Tuning an antibody Fv against a Streptomyces phosphopantetheine-binding protein

Target sequence: MKPAEIAALMAEVLQVNEFTEHDNFFELGGSSLLAVALVSKINEKSSAEVSLIDLIYAPTAAGITERLARGGAR

Starting Fv: VH: EVQLLQSGAELVRPGALVKLSCKASGFSVTRLKIHWVKQRPEQGLEWFGWIFSRVDYIIYDPKFQGKASITADTSSNTAYLQLSSLTSEDTAVYYCAGRSISNPDKVYWGQGTSVTVSS VL: DVLMTQTPLSLPVSLGDQASISCRSSQSIEEDLDGPPLEWYLQKPGQSPKLLIYKASNRASGVPDRFSGSGSGTDFTLKISRVEAEDLGVYYCFQDDEDNRTFGGGTKLEIK

In silico complex, binder last:
């Protein structure tokens, strides 16, 4: 997935109009339930899998994209 | 200005339990990963856990599993460290350190809490 | 576990000298987006540690430019171009490879 696609999922989950590739999911309203929902949506659209701990270590669309390029969760 | 204020020194007997506090001010504790670090007298630093209370995620170093219990109370903006079954090996200064979830160059250290375990 | 070995254990210097401190890991430290998750801290006597370098080479806010970090894989270096009195203390490297988090054993920078 591209960073812009993941940023769009983050914006959808947070119900905001804009979310850049470098915005922090947890700083812009990410909660426990929203974090689980985001991870689920990413894993539905990706051949690799990420987890909640990946989002904590990489809470931006750019960071998650890099993890997906490595084949998902550590 | 973000500050972490730790509770005062503890003098305790072997086998006791102690609960240390780390109160954040100027910043919500939910925006920090709160790390706990042990430093025995004249020794180096030893990491043993962190909590990210935004999502209630806790990691322990396996060597401290069962010894340490890490919690946070968002209503009081305070992280806690509980140490059980104390021995002389637990005599140390215990630091909390808050890492910003958003700014990797932002680490806020508490002043440390001295715990002395004596018979 | 990842072991972090610092050398030297003690580094006596004169003020104005260049200082170089080494940190070696038992396993390669994987880079992520902005570099390897390798940090350098200074602990002055009676004080809490202070972050100097994050992601191996980035100076933390307020850290003088005489401090520089470098390295990748298993080998990391902290350099101080001109040691000043406020630079004295114990230096620690720290890594977080997400499976474990480890400090080095420390390097004491002290007056010769």
């Amino acid at each position: 997935m591209k960073p812009a696609e993941i940023a769009a999922l983050m914006a959808e989950v947070l119900q905001v109009n804009e979310f850049t590739e470098h915005d922090n999911f947890f700083e812009l309203g990410g909660s426990s339930l929203l974090a689980v929902a985001l991870v689920s949506k990413i894993n539905e659209k990706s051949s690799a899998e990420v987890s909640l701990i990946d989002l904590i270590y990489a809470p931006t669309a750019a960071g998650i994209t890099e993890r997906l390029a490595r084949g998902g969760a550590r | 200005e973000v500050q972490l204020l730790q509770s005062g020194a503890e003098l305790v007997r072997p086998g006791a339990l102690v609960k240390l506090s780390c109160k954040a001010s100027g910043f919500s504790v939910t925006r920090l990963k709160i790390h706990w670090v042990k430093q025995r007298p004249e020794q180096g630093l030893e990491w043993f856990g962190w909590i990210f209370s935004r999502v209630d995620y806790i990691i322990y170093d396996p060597k401290f599993q069962g010894k340490a219990s890490i919690t946070a109370d968002t209503s009081s903006n305070t992280a806690y460290l509980q140490l059980s079954s104390l021995t002389s090996e637990d005599t140390a200064v215990y630091y909390c350190a808050g890492r910003s979830i958003s700014n990797p160059d932002k680490v806020y250290w508490g002043q440390g809490t001295s715990v002395t375990v004596s018979s | 576990d990842v072991l972090m070995t610092q050398t030297p254990l003690s580094l006596p210097v004169s003020l104005g000298d260049q200082a170089s401190i080494s940190c070696r890991s038992s396993q390669s430290i994987e880079e992520d987006l902005d570099g390897p998750p390798l940090e350098w801290y200074l602990q002055k006597p009676g004080q809490s540690p202070k972050l100097l370098i994050y992601k191996a080479s980035n100076r933390a806010s307020g850290v003088p430019d005489r401090f520089s970090g470098s390295g990748s894989g298993t080998d990391f270096t902290l350099k101080i171009s001109r040691v000043e009195a406020e630079d004295l203390g114990v230096y620690y490297c720290f890594q977080d490879d997400e499976d474990n988090r480890t400090f080095g054993g420390g390097t004491k920078l002290e007056i010769k």

The site combined a hydrophobic patch (Phe26, Leu52, Ile53, Ile56 and Tyr57) with a charged rim that included Glu27, Asp54, Arg67 and Arg70. Binder residues carry H: or L: for the heavy or light chain, target residues have no prefix, and numbering is sequential along each chain. All structures and mutational effects were inferred from computational predictions, and none was measured.

The first variant, H:Ile101→Thr, was predicted to be strongly destabilizing for binding. In CDR-H3, the isoleucine had packed against Glu27 and Ile56 while its backbone hydrogen-bonded to Asn24. Threonine gave no reliable docking, perhaps because it offered too little nonpolar surface.

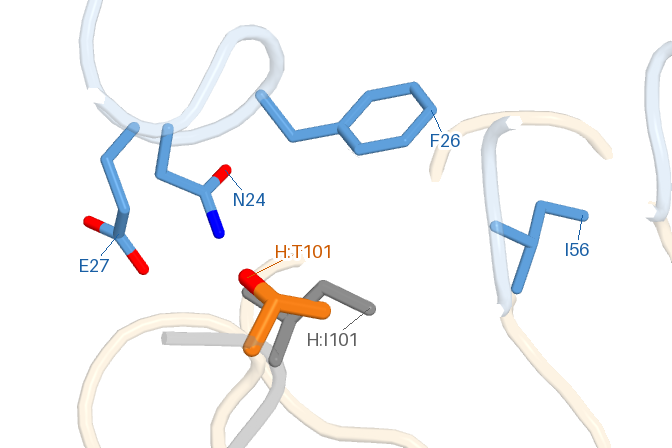
H:Ile101→Thr on the earlier pose near Asn24, Phe26, Glu27 and Ile56, with the old side chain gray, the new one orange and target residues blue. The close-ups each come from a single predicted structure, whose polar contacts are dashed; a bond that most other predictions lack is treated as absent in the text.

In silico, L:Asp96→Asn lowered affinity sharply. This CDR-L3 aspartate had touched and hydrogen-bonded to Tyr57. Asparagine is similar in shape, yet the complex became uncertain, suggesting that the charged carboxylate was the better partner for the tyrosine hydroxyl.

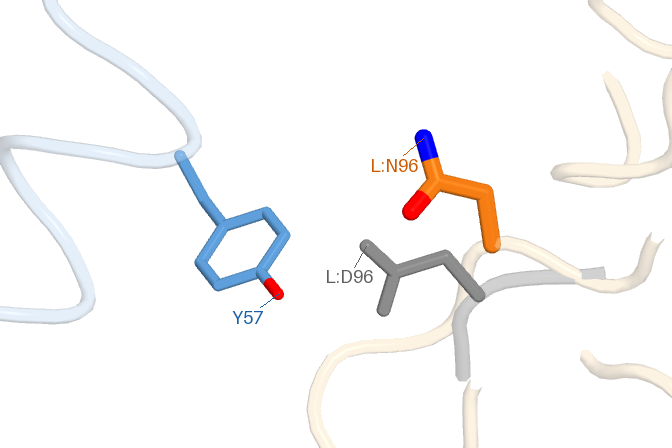
L:Asp96→Asn on the earlier pose beside Tyr57.

With L:Glu30→Gln, predicted affinity roughly matched the running best, still the starting design. The CDR-L1 residue traded a salt bridge with Arg70 for contact with Arg74, so that bridge appeared dispensable.

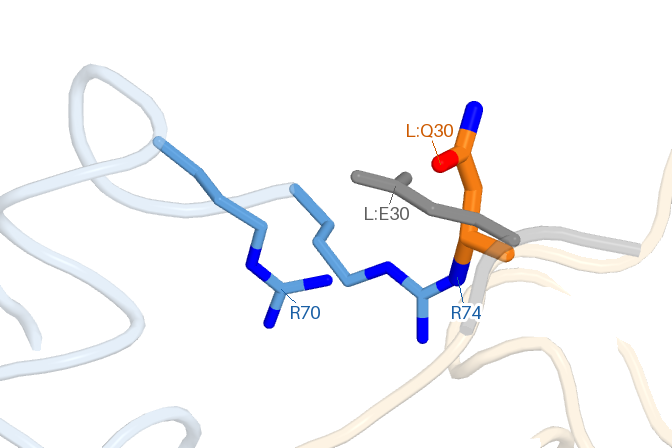
L:Glu30→Gln with Arg70 and Arg74.

Modelled affinity after H:Ile101→Leu was essentially unchanged, and isoleucine stayed. Leucine gave up the Asn24 hydrogen bond and the Glu27 contact but lay against Phe26, Ile56 and Pro59. Set beside threonine, it suggested that hydrophobic bulk mattered more here than exact shape.

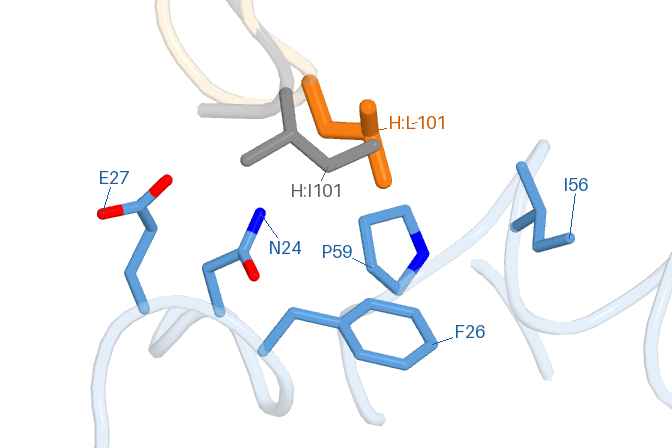
H:Ile101→Leu with Asn24, Phe26, Glu27, Ile56 and Pro59.

The H:Phe52→Asn change was predicted to hurt binding severely. The CDR-H2 ring had rested on Phe26 and Ile56. A small polar amide probably could not cover them, and no dependable pose emerged.

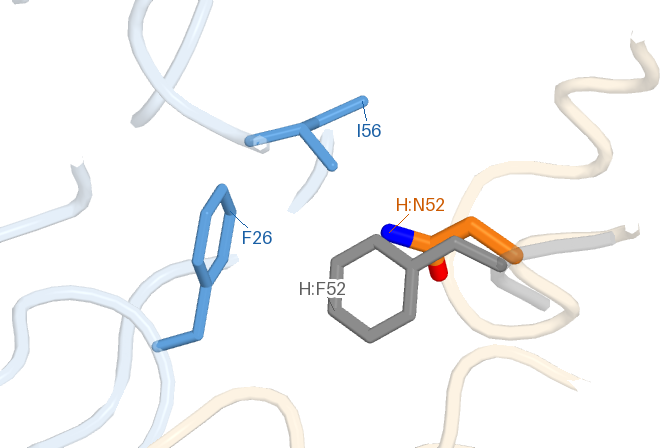
H:Phe52→Asn on the earlier pose near Phe26 and Ile56.

H:Tyr57→Phe was computed to stabilize binding and became the running best. Both rings packed against Leu52, Ile53 and Ile56, while H:Trp50 lost its contact with Ile53. Shedding a hydroxyl may have suited these aliphatic neighbours, though the contacts showed no clear gain.

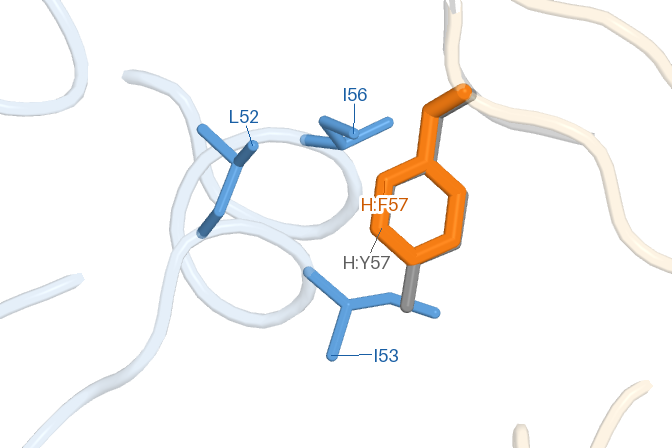
H:Tyr57→Phe with Leu52, Ile53 and Ile56.

In silico, H:Phe57→Ser + H:Ile59→Val weakened affinity greatly. The ring had covered Leu52, Ile53 and Ile56, and H:Ile59 had touched Ile53. Shrinking both left no credible pose, plausibly through lost hydrophobic packing, but their separate effects were unknown.

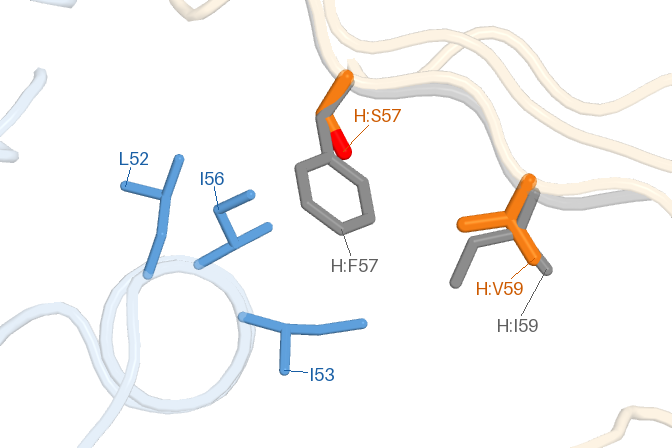
H:Phe57→Ser + H:Ile59→Val on the earlier pose near Leu52, Ile53 and Ile56.

For H:Ser102→Phe, predicted affinity fell below the running best. The ring kept serine's contacts with Asn24 and Glu27 and reached Phe26, but H:Arg54 lost its packing on Phe26 and H:Ile101 shifted away from Glu27. The added bulk may have displaced its neighbours.

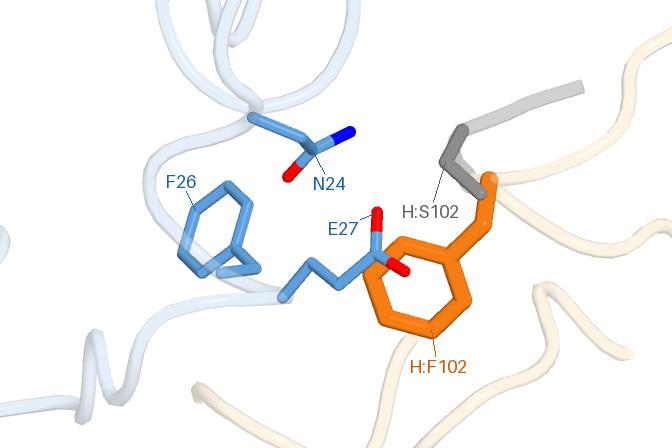
H:Ser102→Phe with Asn24, Phe26 and Glu27.

Expected affinity after H:Phe57→Tyr + H:Ser102→Thr was much reduced. Both positions kept their partners, and H:Trp50 regained Ile53, but H:Ile101 lost Ile56. The drop exceeded what phenylalanine had earlier gained, so threonine's extra methyl probably contributed by disturbing CDR-H3.

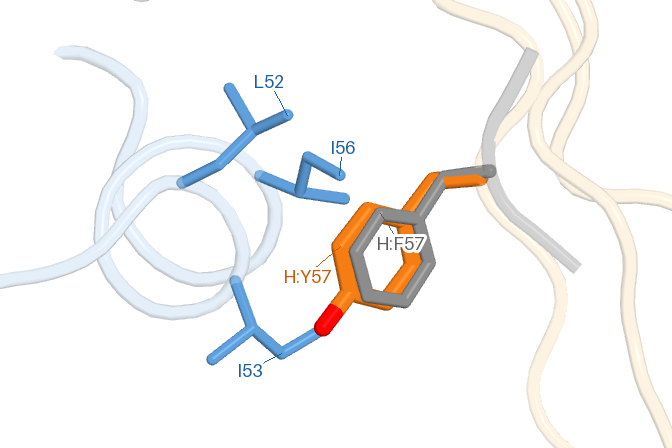
H:Phe57→Tyr with Leu52, Ile53 and Ile56.

The H:Trp50→Val + H:Phe57→Tyr pair hurt predicted binding badly. Tryptophan had spanned Ile56 and the target's Tyr57, and the variant could not be docked with confidence. Since H:Tyr57 had docked in the starting design, losing the broad indole was the likely cause.

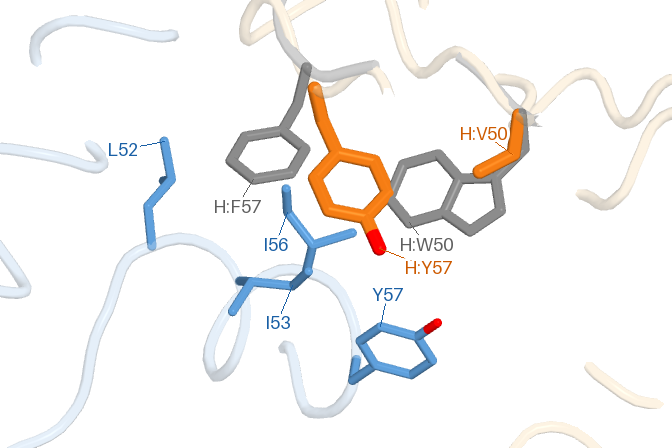
H:Trp50→Val + H:Phe57→Tyr on the earlier pose near Leu52, Ile53, Ile56 and Tyr57.

H:Phe52→Leu + H:Ile59→Leu was modelled as strongly destabilizing. H:Leu52 kept Ile56 but no longer reached Phe26, while H:Leu59 left Ile53 and only grazed Tyr57. CDR-H3 also lost contacts. Hydrophobicity alone seemed insufficient, although neither mutation could be singled out.

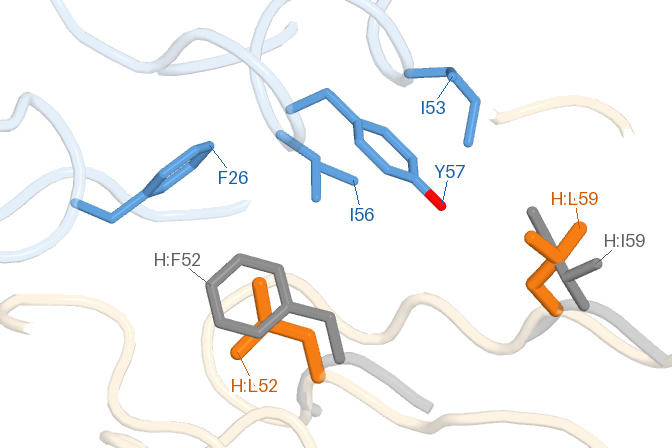
H:Phe52→Leu + H:Ile59→Leu with Phe26, Ile53, Ile56 and Tyr57.

In silico, H:Ser102→Val lowered affinity. Valine kept Glu27 but lost Asn24, and H:Ile101 slipped off Glu27. Every replacement tried here was larger than serine, suggesting limited room at this polar edge.

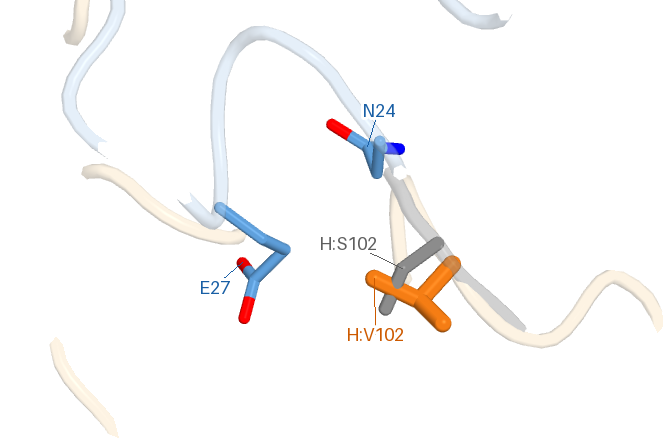
H:Ser102→Val with Asn24 and Glu27.

With H:Val55→Ser + L:Leu33→Ile, computed affinity dropped far below the running best. The CDR-H2 valine had nestled against Phe26, Ser32 and Ile56, and the CDR-L1 leucine against Ala62 and Glu66. No trustworthy pose remained, which could reflect the new polarity, the altered branching or both.

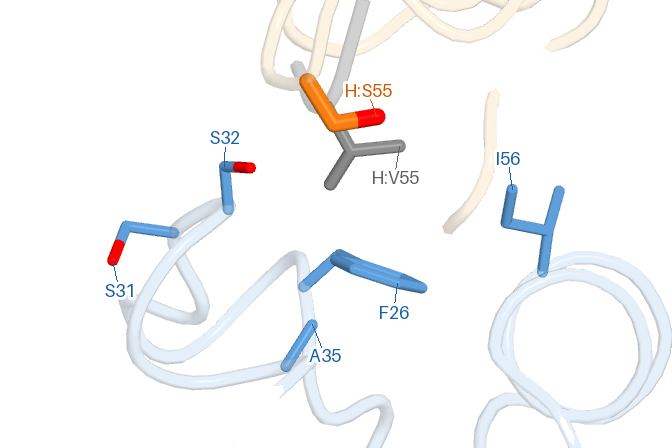
H:Val55→Ser on the earlier pose near Phe26, Ser31, Ser32, Ala35 and Ile56.

Predicted affinity after L:Glu30→Asp was about the same, and glutamate stayed. In this background neither acid held a steady target contact, consistent with a tolerant, peripheral position.

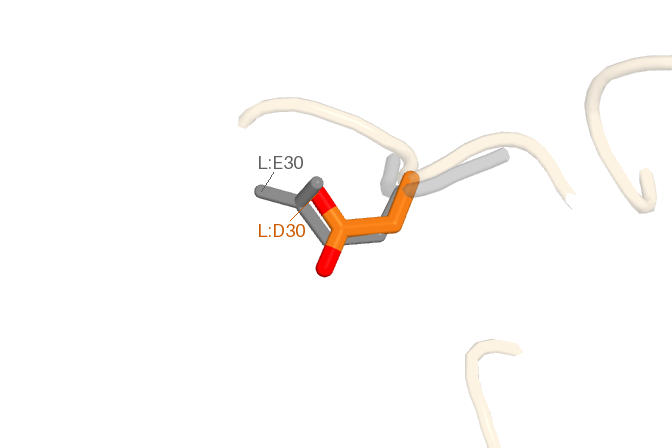
L:Glu30→Asp, with no target residue near enough to be drawn.

The L:Arg101→Gln change was predicted to help binding and joined H:Phe57 in the running best. Glutamine preserved this CDR-L3 position's hydrogen bond to Tyr57. Elsewhere, H:Lys33 met Ile56, H:Trp50 regained Ile53 and L:Glu30 touched Arg70, while contacts with Glu27 and Glu66 lapsed. The shorter, neutral side chain may have let the Fv settle more comfortably.

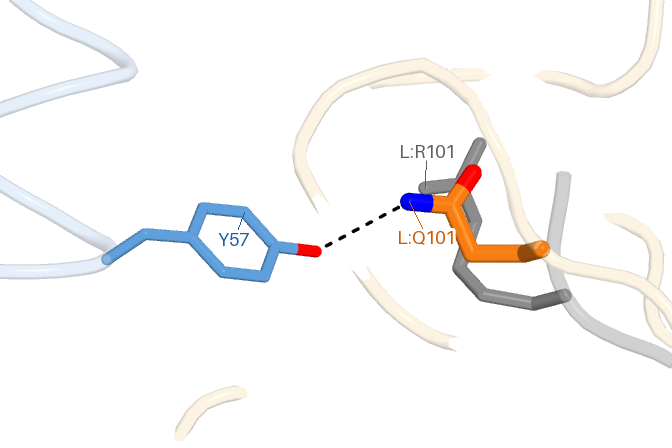
L:Arg101→Gln beside Tyr57.

H:Lys33→Ile + L:Asp32→Glu came out neutral for predicted binding and was not kept. In CDR-H1, isoleucine added Tyr57 to lysine's Ile56 contact, and in CDR-L1 the longer acid paired with Arg70 as well as Arg67. H:Val55 lost Phe26, however, which may have offset these additions.

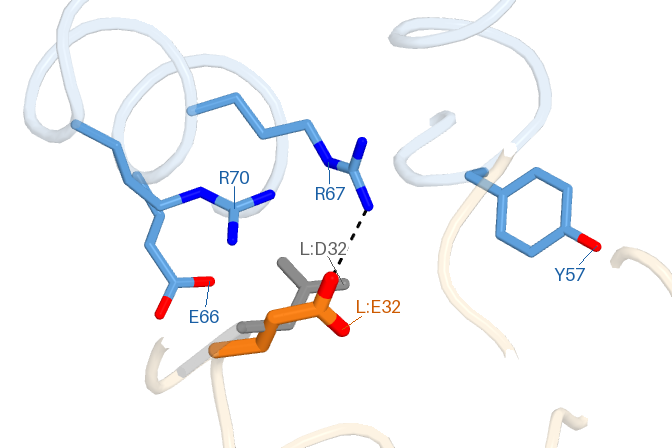
L:Asp32→Glu with Tyr57, Glu66, Arg67 and Arg70.

In silico, H:Phe57→Tyr + L:Glu98→Lys raised affinity, and both entered the running best. The heavy-chain ring kept its three aliphatic partners. In CDR-L3, glutamate had paired with Arg67 but sat close to the like-charged Asp54. Lysine formed a salt bridge with Asp54 and lay along Ile53 and Tyr57. Turning repulsion into attraction was the likelier source of the gain, though lysine was never tried alone.

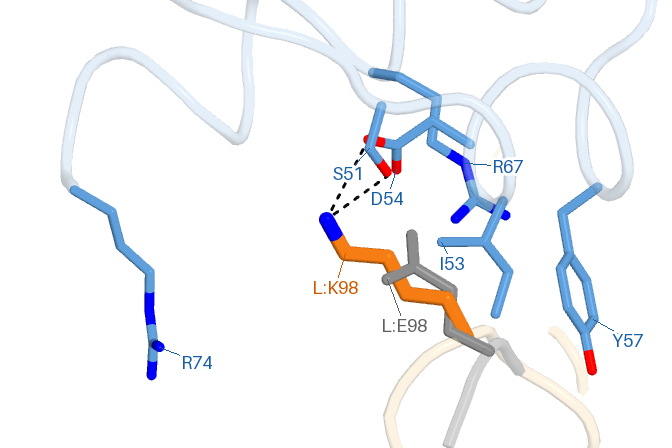
L:Glu98→Lys with Ser51, Ile53, Asp54, Tyr57, Arg67 and Arg74.

For L:Asp96→Ile + L:Gln101→Glu, modelled affinity decreased relative to the running best. Isoleucine touched Tyr57 without aspartate's hydrogen bond, whereas glutamate kept glutamine's. L:Asp32 lost its salt bridge to Arg67, and L:Asp97 lost those to Arg67 and Arg70. These losses could explain the decline, but could not be assigned to either mutation.

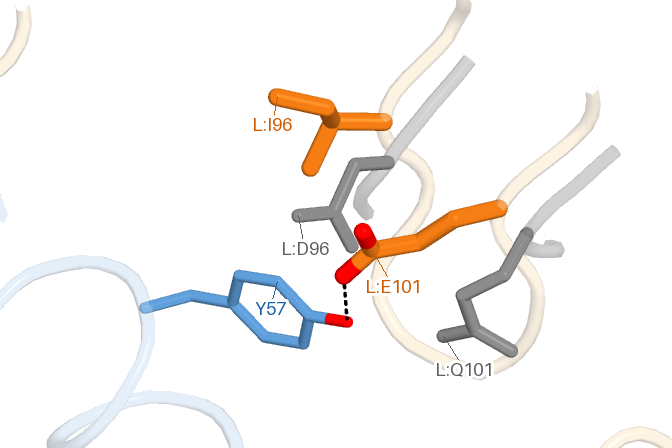
L:Asp96→Ile + L:Gln101→Glu beside Tyr57.

The best design overall carried L:Glu98→Lys + L:Arg101→Gln, with H:Tyr57 restored. Its interface was confidently modelled, and its predicted binding was far better than that of the start.

Final Fv: VH: EVQLLQSGAELVRPGALVKLSCKASGFSVTRLKIHWVKQRPEQGLEWFGWIFSRVDYIIYDPKFQGKASITADTSSNTAYLQLSSLTSEDTAVYYCAGRSISNPDKVYWGQGTSVTVSS VL: DVLMTQTPLSLPVSLGDQASISCRSSQSIEEDLDGPPLEWYLQKPGQSPKLLIYKASNRASGVPDRFSGSGSGTDFTLKISRVEAEDLGVYYCFQDDKDNQTFGGGTKLEIK

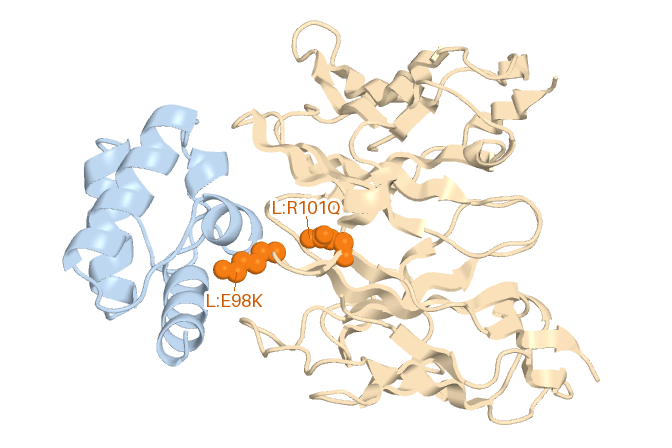
The final complex, with the target pale blue, the binder pale orange and side chains that differ from the start as orange spheres.

The predictions favored a well-fitted hydrophobic cover over Phe26, Leu52, Ile53 and Ile56. It came from H:Trp50, H:Phe52, an aromatic ring at H:57 and isoleucine or leucine at H:101, supported by H:Val55 and H:Ile59. They also favored hydrogen bonds to the target's Tyr57 from L:Asp96 and a neutral L:Gln101. At the rim, the preferred design matched charges locally, with L:Lys98 facing Asp54, H:Arg31 facing Glu27, and L:Asp32 and L:Asp97 facing the arginines, while L:30 tolerated change. The predictions argued against smaller or polar side chains in the hydrophobic cover, anything larger than serine at H:102, replacing L:Asp96, and probably an acid beside Asp54.